The binder covered a face of the Schistosoma serine/threonine-protein kinase greatwall formed mainly by strands near the start of the target chain, flanked by a short helix and a loop. It was a 76-residue minibinder with three helices.

Target sequence: MCENSTAPSINDFVMIKPISKGAFGKVFLGAKANNFDLIYAIKIMSKEEMRKKNLVEKVTCERNALAVSKCPYIVHLYYCLQTTSHIYLVMEYLVGGDLKSLLLVMGCLQESHAAIYTVEIAIALEYLHTHGIIHRDLKPDNILIDSKGHLKLTDFGLSTITWKRRKFSKLVSLSRFSQ

Starting binder: MEEDWEEKEKRILELLKEIRKKEGDEESIEKVAERVNDKAPEVIEKYADDDDWDEFVDEYLKERIELLEEILEEVE

Modelled complex:
Amino acid sequence: MCENSTAPSINDFVMIKPISKGAFGKVFLGAKANNFDLIYAIKIMSKEEMRKKNLVEKVTCERNALAVSKCPYIVHLYYCLQTTSHIYLVMEYLVGGDLKSLLLVMGCLQESHAAIYTVEIAIALEYLHTHGIIHRDLKPDNILIDSKGHLKLTDFGLSTITWKRRKFSKLVSLSRFSQ
Amino acid sequence: MEEDWEEKEKRILELLKEIRKKEGDEESIEKVAERVNDKAPEVIEKYADDDDWDEFVDEYLKERIELLEEILEEVE
């Protein structure tokens, strides 16, 4: 039990819209209630459904792997919040794009970029394995690209709908400049 | 379909900004977040099955807009 007096509650955030779902939860675009420029991905999971589907151990492992921010190639977890009935994972939101969308634009990666991405993915997968998570659905849709061109893995081994719901250029334009 | 969702997202953001602007304080937004967050689990529970994503998104956005419009009327 790790409660800090400075820890936020879920009411410090406003959930704006659903953006994806997995096998045991839905992910929303959210913002800080007092500053809409602070944007997050918030995954919501029902405690009752986790028990019914025998997922408590997997969710605990995922939370623990995300909570340790030592792997730069994994999406960062800011907070793990709870109510009586739900768990919320408040994570970084990368508005840029996923690797699948990048590949559609570029056609293919140059060998030097592919080699770098292979190393970054391997580092992330080793980190997950040391924390008991096997990413069984590694695909370009689950790989985000940050502003410096580095990979970040998301949605560790759970089925997903794409992180972004809109065409690449339009969604990036709207979500980043709505200040 | 996706254009409709995009328009509803824009409307939600406009409503949140209008509510925050009314009475000029952050407490109104925090009260809105509390009401909105209380409602989110209800919609989520309705669509626990992962087969009806489009229906879930449609209902979520509709209910969120209706709630925010109601709140905006209350703070005026």
């Amino acid at each position: 039990m790790c409660e800090n007096s400075t820890a936020p509650s879920i009411n410090d955030f406003v959930m704006i819209k659903p953006i994806s779902k997995g096998a045991f939860g839905k992910v929303f675009l959210g913002a800080k209630a007092n500053n809409f420029d602070l944007i997050y991905a918030i995954k919501i999971m029902s405690k009752e459904e986790m028990r019914k589907k025998n997922l408590v151990e997997k969710v605990t492992c995922e939370r623990n792997a995300l909570a340790v921010s030592k792997c730069p190639y994994i999406v960062h977890l800011y907070y793990c919040l709870q109510t009586t009935s739900h768990i919320y994972l408040v994570m970084e939101y990368l508005v840029g794009g996923d690797l699948k969308s990048l590949l559609l634009v570029m056609g293919c990666l140059q060998e030097s970029h592919a080699a770098i991405y292979t190393v970054e993915i391997a580092i992330a997968l080793e980190y997950l394995h040391t924390h008991g998570i096997i990413h069984r659905d590694l695909k370009p849709d689950n790989i985000l690209i940050d502003s410096k061109g580095h990979l970040k893995l998301t949605d560790f081994g759970l089925s997903t709908i794409t992180w972004k719901r809109r065409k690449f250029s339009k969604l990036v334009s709207l979500s980043r400049f709505s200040q | 379909m996706e254009e409709d969702w995009e328009e509803k997202e824009k409307r939600i953001l406009e409503l949140l900004k209008e509510i925050r602007k009314k009475e000029g304080d952050e407490e109104s937004i925090e009260k809105v977040a509390e009401r909105v967050n209380d409602k989110a689990p209800e919609v989520i529970e309705k669509y626990a099955d992962d087969d009806d994503w489009d229906e879930f998104v449609d209902e979520y956005l509709k209910e969120r807009i209706e709630l925010l419009e109601e709140i905006l009327e209350e703070v005026e």

All structures and binding outcomes here came from computation, and none was measured. Each trial made one or more swaps in the running best, initially the starting binder.

## Trial 1: Leu16Met

Leu16, in the binder's first helix, lay against target Val14 and Phe36. In a word, predicted binding with Leu16Met was worse. Methionine reached the same residues, so the contacts did not explain the loss; branched leucine may have fitted this nonpolar patch more snugly.

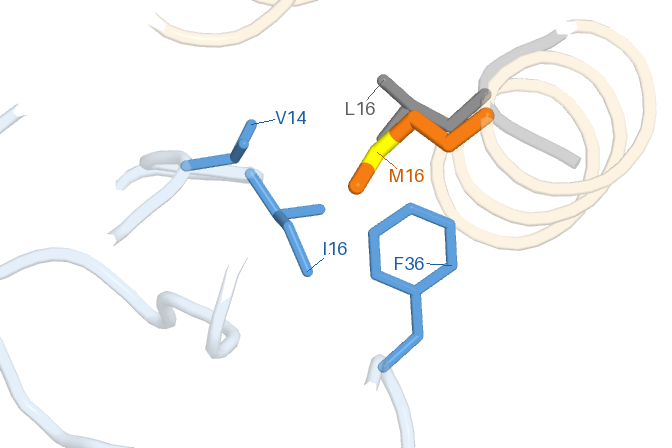
Leu16Met beside target Val14, Ile16 and Phe36, with the old side chain gray, the new one orange and target residues blue. These views use one predicted model apiece and draw its polar contacts as dashes; the description keeps to bonds found in a majority of the models.

## Trial 2: Glu34Gln/Val57Pro

Glu34 in the binder's second helix touched target Asn11, and Val57 in the third touched target Pro18. The outcome of swapping both was a steep decline in predicted binding. Neither new residue held a steady contact, the binder shifted, and its Arg20 lost target Asn34. Proline lacks the backbone NH that a helix needs, making it the likelier culprit, though the swaps were not separated.

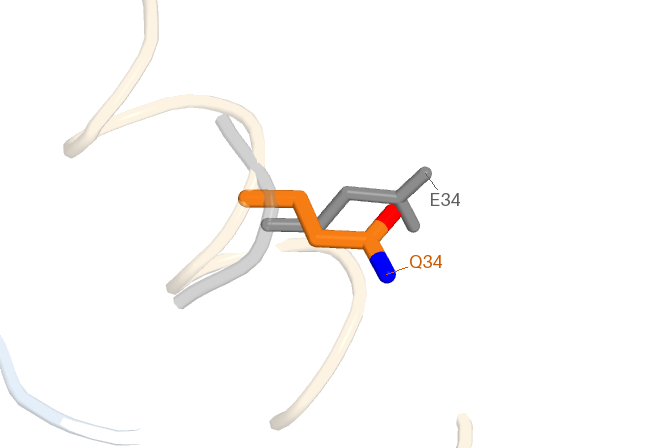
Glu34Gln, with the old binder laid onto the new pose and no target residue near enough to draw.

## Trial 3: Ile12Lys

Ile12, in the binder's first helix, only grazed target Ile16. The computed verdict on Ile12Lys was a heavy loss. The variant could not be placed reliably on the target, leaving no contacts to interpret. Perhaps isoleucine supported the binder's own core, or a charge was unwelcome beside a nonpolar target residue.

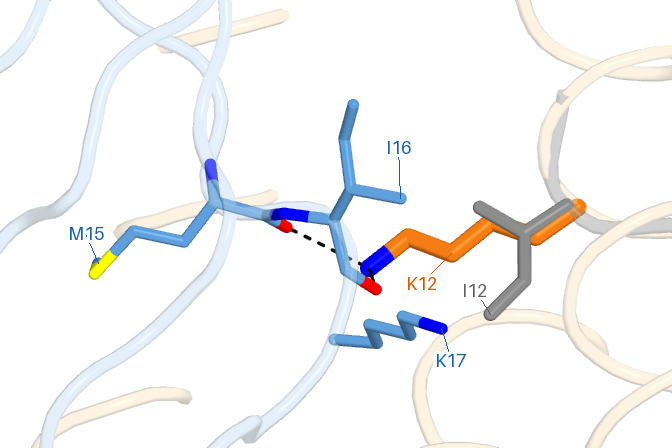
Ile12Lys near target Met15, Ile16 and Lys17.

## Trial 4: Pro41Leu

Pro41, in the binder's second helix, rested on target His86. The Pro41Leu variant showed better predicted binding and became the running best. Leucine kept that contact, and the gain came even though binder Asp49 now lay near the like-charged target Glu49. Leucine probably steadied the helix, offered more nonpolar surface, or both.

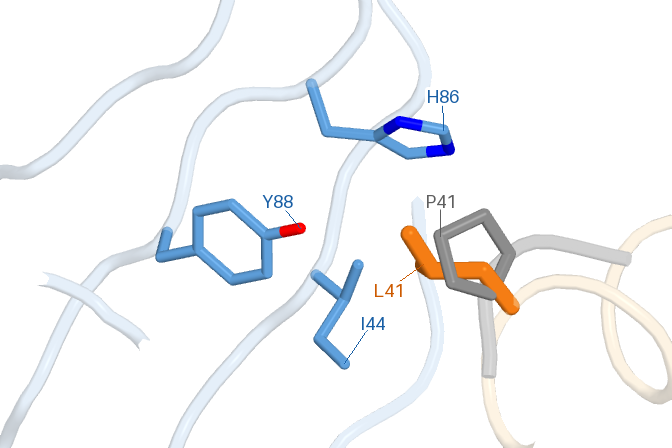
Pro41Leu beside target Ile44, His86 and Tyr88.

## Trial 5: Leu41Asn

Leu41Asn replaced the binder's newly installed leucine, which leaned on target His86. Of the running best and the variant, the better predicted binder was the running best. Asparagine traded that packing for a hydrogen bond to target Tyr88, while binder Asn37 lost its bond to target Asn11. The site seemed to value nonpolar, helix-friendly bulk over a polar contact.

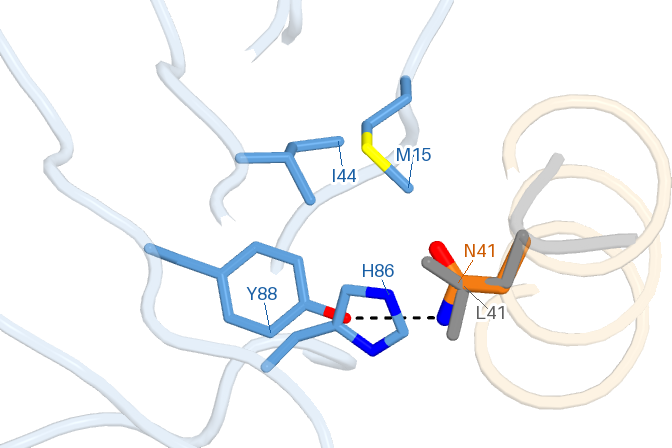
Leu41Asn among target Met15, Ile44, His86 and Tyr88.

## Trial 6: Trp53Gln

Trp53, in the binder's third helix, spread across target Pro18, Ile19, Ser20, Lys21 and Lys26. Summed up briefly, predicted binding with Trp53Gln was far worse. Glutamine merely brushed this stretch. The broad indole ring had apparently covered backbone and the aliphatic parts of side chains in a way a slim amide could not.

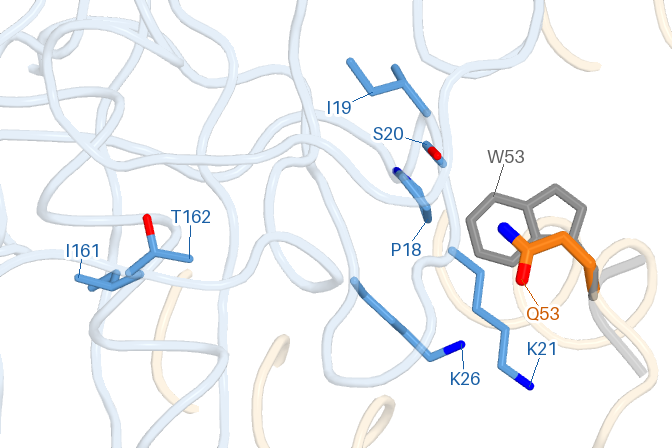
Trp53Gln against target Pro18, Ile19, Ser20, Lys21 and Lys26.

## Trial 7: Glu30Lys/Ala48Lys

Glu30, in the binder's second helix, sat near the like-charged target Asp12, and Ala48, in the following loop, grazed target Glu49. Making both lysine brought no real change in predicted binding, and neither swap was kept. Each lysine formed a salt bridge with its acidic neighbor, but Lys48 also approached target Lys52, a repulsion that may have offset any benefit.

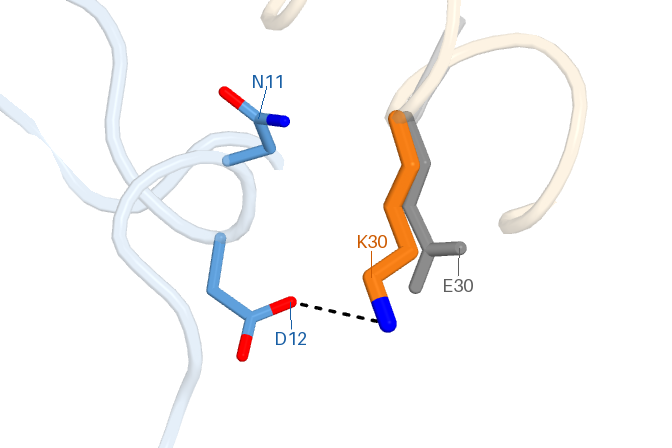
Glu30Lys near target Asn11 and Asp12.

## Trial 8: Glu30Lys/Arg64Ile

Binder Glu30 still faced target Asp12, while Arg64, in the third helix, by now only skimmed target Met15 and Ile16. The predicted verdict on Glu30Lys/Arg64Ile was a gain, and both swaps entered the running best. Lys30 paired with target Asp12 and touched target Asn11, whereas Ile64 had no steady partner. Binder Ala33 and Tyr60 also settled onto target Val14 and Met15, respectively. Turning repulsion into attraction plausibly helped, but Glu30Lys was never tried alone, so the credit belonged to the pair.

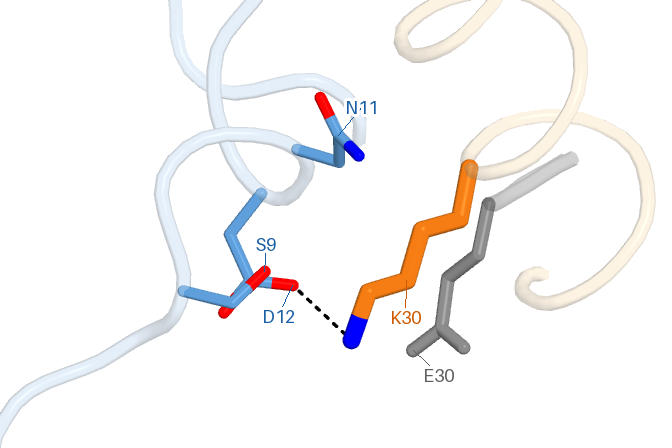
Glu30Lys near target Ser9, Asn11 and Asp12.

## Trial 9: Glu3Tyr/Tyr60Ile

Glu3, in the binder's first helix, had no steady target contact. Tyr60, in the third, hydrogen-bonded to the backbone of target Met15 and lay against that residue, Lys17, Pro18 and Phe28. The double variant showed essentially unchanged predicted binding and was not kept. Tyr3 found no partner, and Ile60 retained only target Pro18 and Phe28. That packing may have sufficed, or a new salt bridge from binder Asp49 to target Lys53 may have compensated.

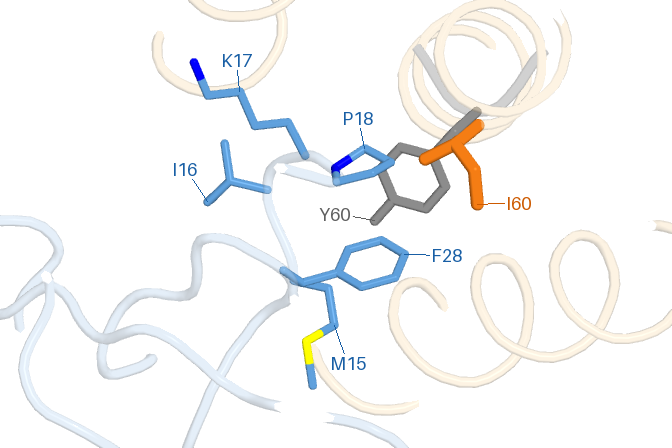
Tyr60Ile beside target Met15, Ile16, Lys17, Pro18 and Phe28.

## Trial 10: Arg20Lys/Ile64Ala

Arg20, in the binder's first helix, touched target Asn34 and Phe36 and hydrogen-bonded to the Asn34 backbone; binder Ile64 had no steady partner. Neither the running best nor the variant was clearly the better predicted binder, so the running best stayed. Lys20 preserved the hydrogen bond and the Phe36 contact. Ala64 made no steady contact either, suggesting that isoleucine's bulk was not needed.

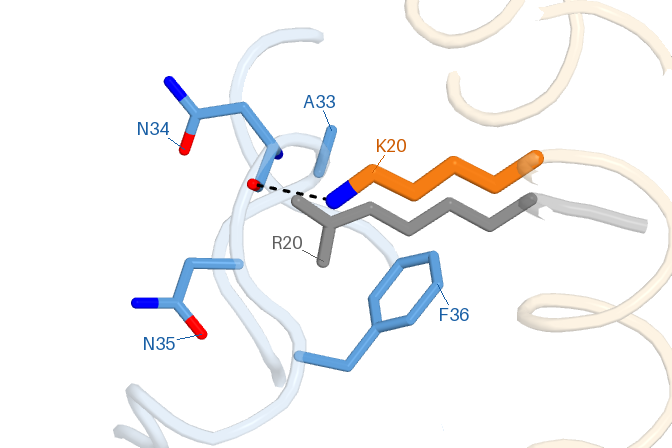
Arg20Lys by target Ala33, Asn34, Asn35 and Phe36.

## Trial 11: Lys30Arg/Tyr60Leu

Binder Lys30 touched target Asn11 and paired with Asp12, while binder Tyr60 spanned target Met15, Lys17, Pro18 and Phe28. In a word, the predicted effect of swapping both was neutral, and they were set aside. Arg30 kept the salt bridge and hydrogen-bonded to target Ser9. Leu60, like isoleucine earlier, held target Pro18 and Phe28, again implying that tyrosine's hydroxyl was dispensable.

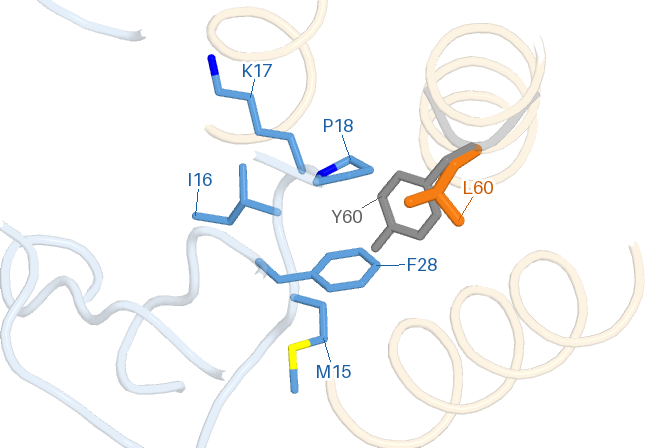
Tyr60Leu beside target Met15, Ile16, Lys17, Pro18 and Phe28.

## Trial 12: Arg20Thr/Asp54Phe

Binder Arg20 engaged target Asn34 and Phe36, whereas Asp54, in the third helix, had no steady contact. Changing both left predicted binding about where it was, and the running best stood. Thr20 lost target Asn34 but still touched Phe36, so the hydrogen bond probably contributed little. Phe54 found no steady partner for its ring.

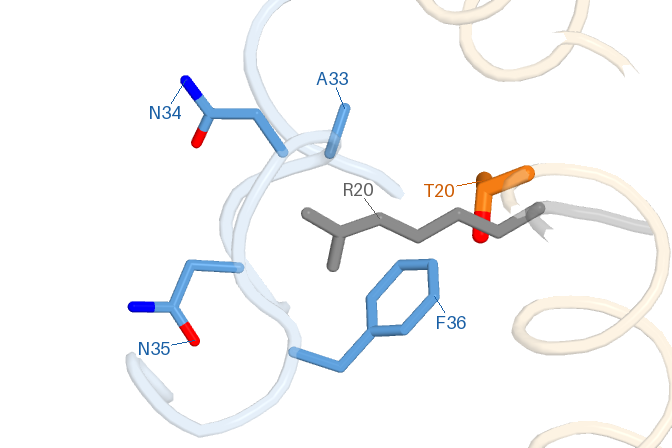
Arg20Thr by target Ala33, Asn34, Asn35 and Phe36.

## Trial 13: Glu2Ser/Asn37Asp

Glu2, at the binder's tip, grazed target Lys164. Asn37, in the second helix, hydrogen-bonded to target Asn11 and the backbone of Ile10, Phe13 and Met15, and also rested on Met15. The computed verdict on the pair was neutral, and it was not adopted. Ser2 made no steady contact. Asp37, unable to donate side-chain hydrogen bonds when charged, kept only its bond and packing with target Met15. The contacts did not explain why this cost so little.

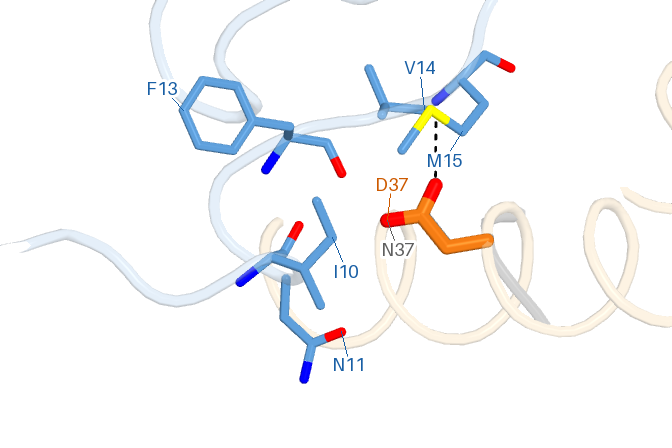
Asn37Asp among target Ile10, Asn11, Phe13, Val14 and Met15.

## Trial 14: Ala33Val

Ala33, in the binder's second helix, sat on target Val14. The Ala33Val variant showed much the same predicted binding and was not carried forward. Valine also reached target Asn11, but binder Glu26, Ile29 and Lys30 lost packing contacts. The extra bulk seemed to redistribute contact without improving the fit.

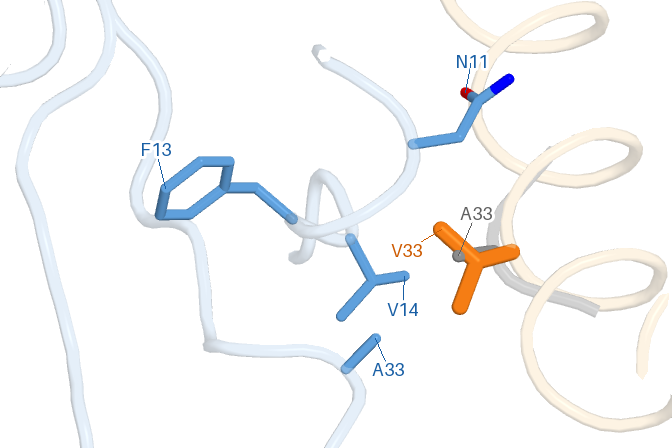
Ala33Val near target Asn11, Phe13, Val14 and Ala33.

## Trial 15: Arg20Lys

This time binder Arg20, which met target Asn34 and Phe36, was swapped alone. Between the running best and Arg20Lys, the prediction favored neither, and arginine stayed. Lysine again supplied the backbone hydrogen bond and the Phe36 contact, presumably because it too has an aliphatic stem and a charged tip.

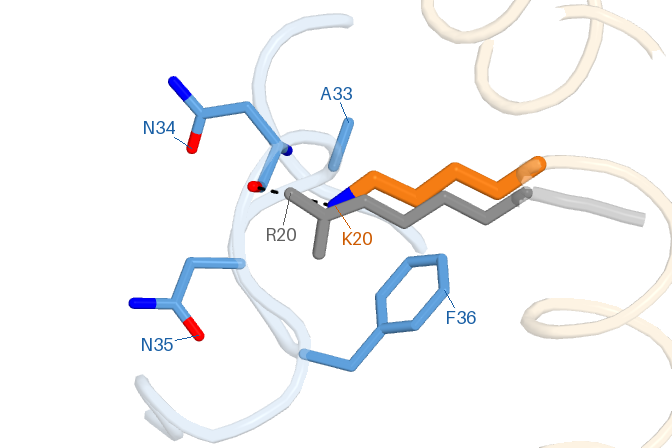
Arg20Lys alongside target Ala33, Asn34, Asn35 and Phe36.

## Trial 16: Glu34His

Binder Glu34 lay against target Asn11. In a word, predicted binding with Glu34His was unchanged, and the swap was dropped. Histidine made the same contact, so the negative charge appeared unnecessary. This fitted the suspicion that proline had done the damage in trial 2.

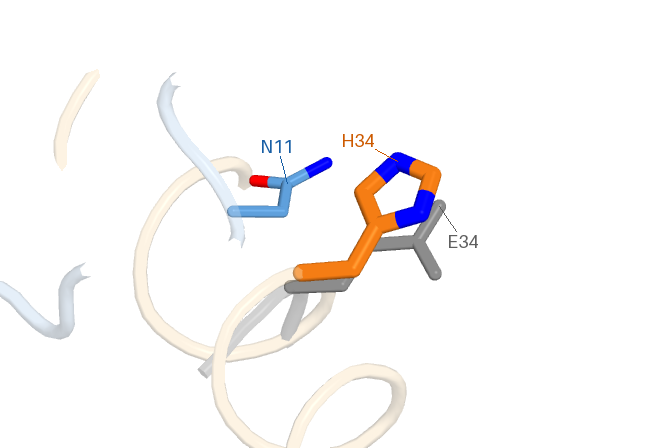
Glu34His next to target Asn11.

## Trial 17: Glu26Pro/Asp54Val

Glu26, in the binder's second helix, touched target Asn34, while binder Asp54 had no steady partner. The two swaps produced no clear change in predicted binding and were not kept. Neither new residue held a steady contact. Proline may have been tolerated because it sat near the start of the helix, where its missing NH matters less.

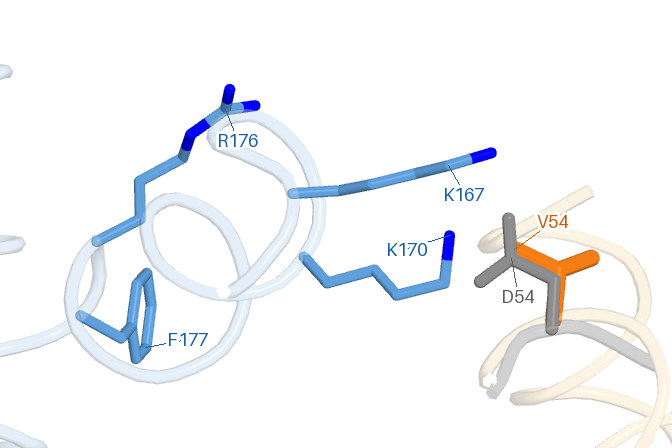
Asp54Val with target Lys167, Lys170, Arg176 and Phe177.

## What the predictions favored

The best design overall came from trial 8 and carried Glu30Lys/Pro41Leu/Arg64Ile. It was predicted to bind far better than the starting binder, with a confidently modelled interface.

Final binder: MEEDWEEKEKRILELLKEIRKKEGDEESIKKVAERVNDKALEVIEKYADDDDWDEFVDEYLKEIIELLEEILEEVE

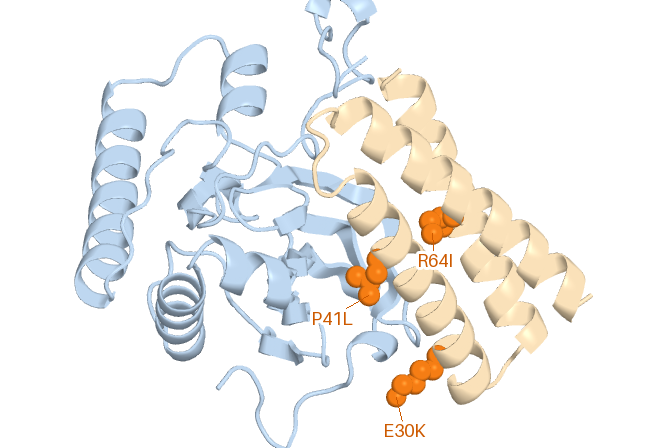
The final complex, with the target pale blue, the binder pale orange and side chains that differ from the start as orange spheres.

The predictions favored an interface carried by nonpolar packing. The binder did best with a broad aromatic ring at position 53 over target Pro18 through Lys21, leucine at 16 against target Val14 and Phe36, leucine at 41 against target His86, and isoleucine retained at 12. Binder position 60 accepted tyrosine, leucine or isoleucine over target Pro18 and Phe28. Lysine or arginine at binder position 30 suited target Asp12, although its separate contribution was unresolved. Binder positions 20, 33, 34, 54 and 64 allowed some variety.

The changes to avoid were glutamine at 53, lysine at 12, asparagine at 41, methionine at 16 and, probably, proline within the third helix. A new hydrogen bond or salt bridge did not by itself ensure better predicted binding, and was a poor trade for nonpolar packing at position 41.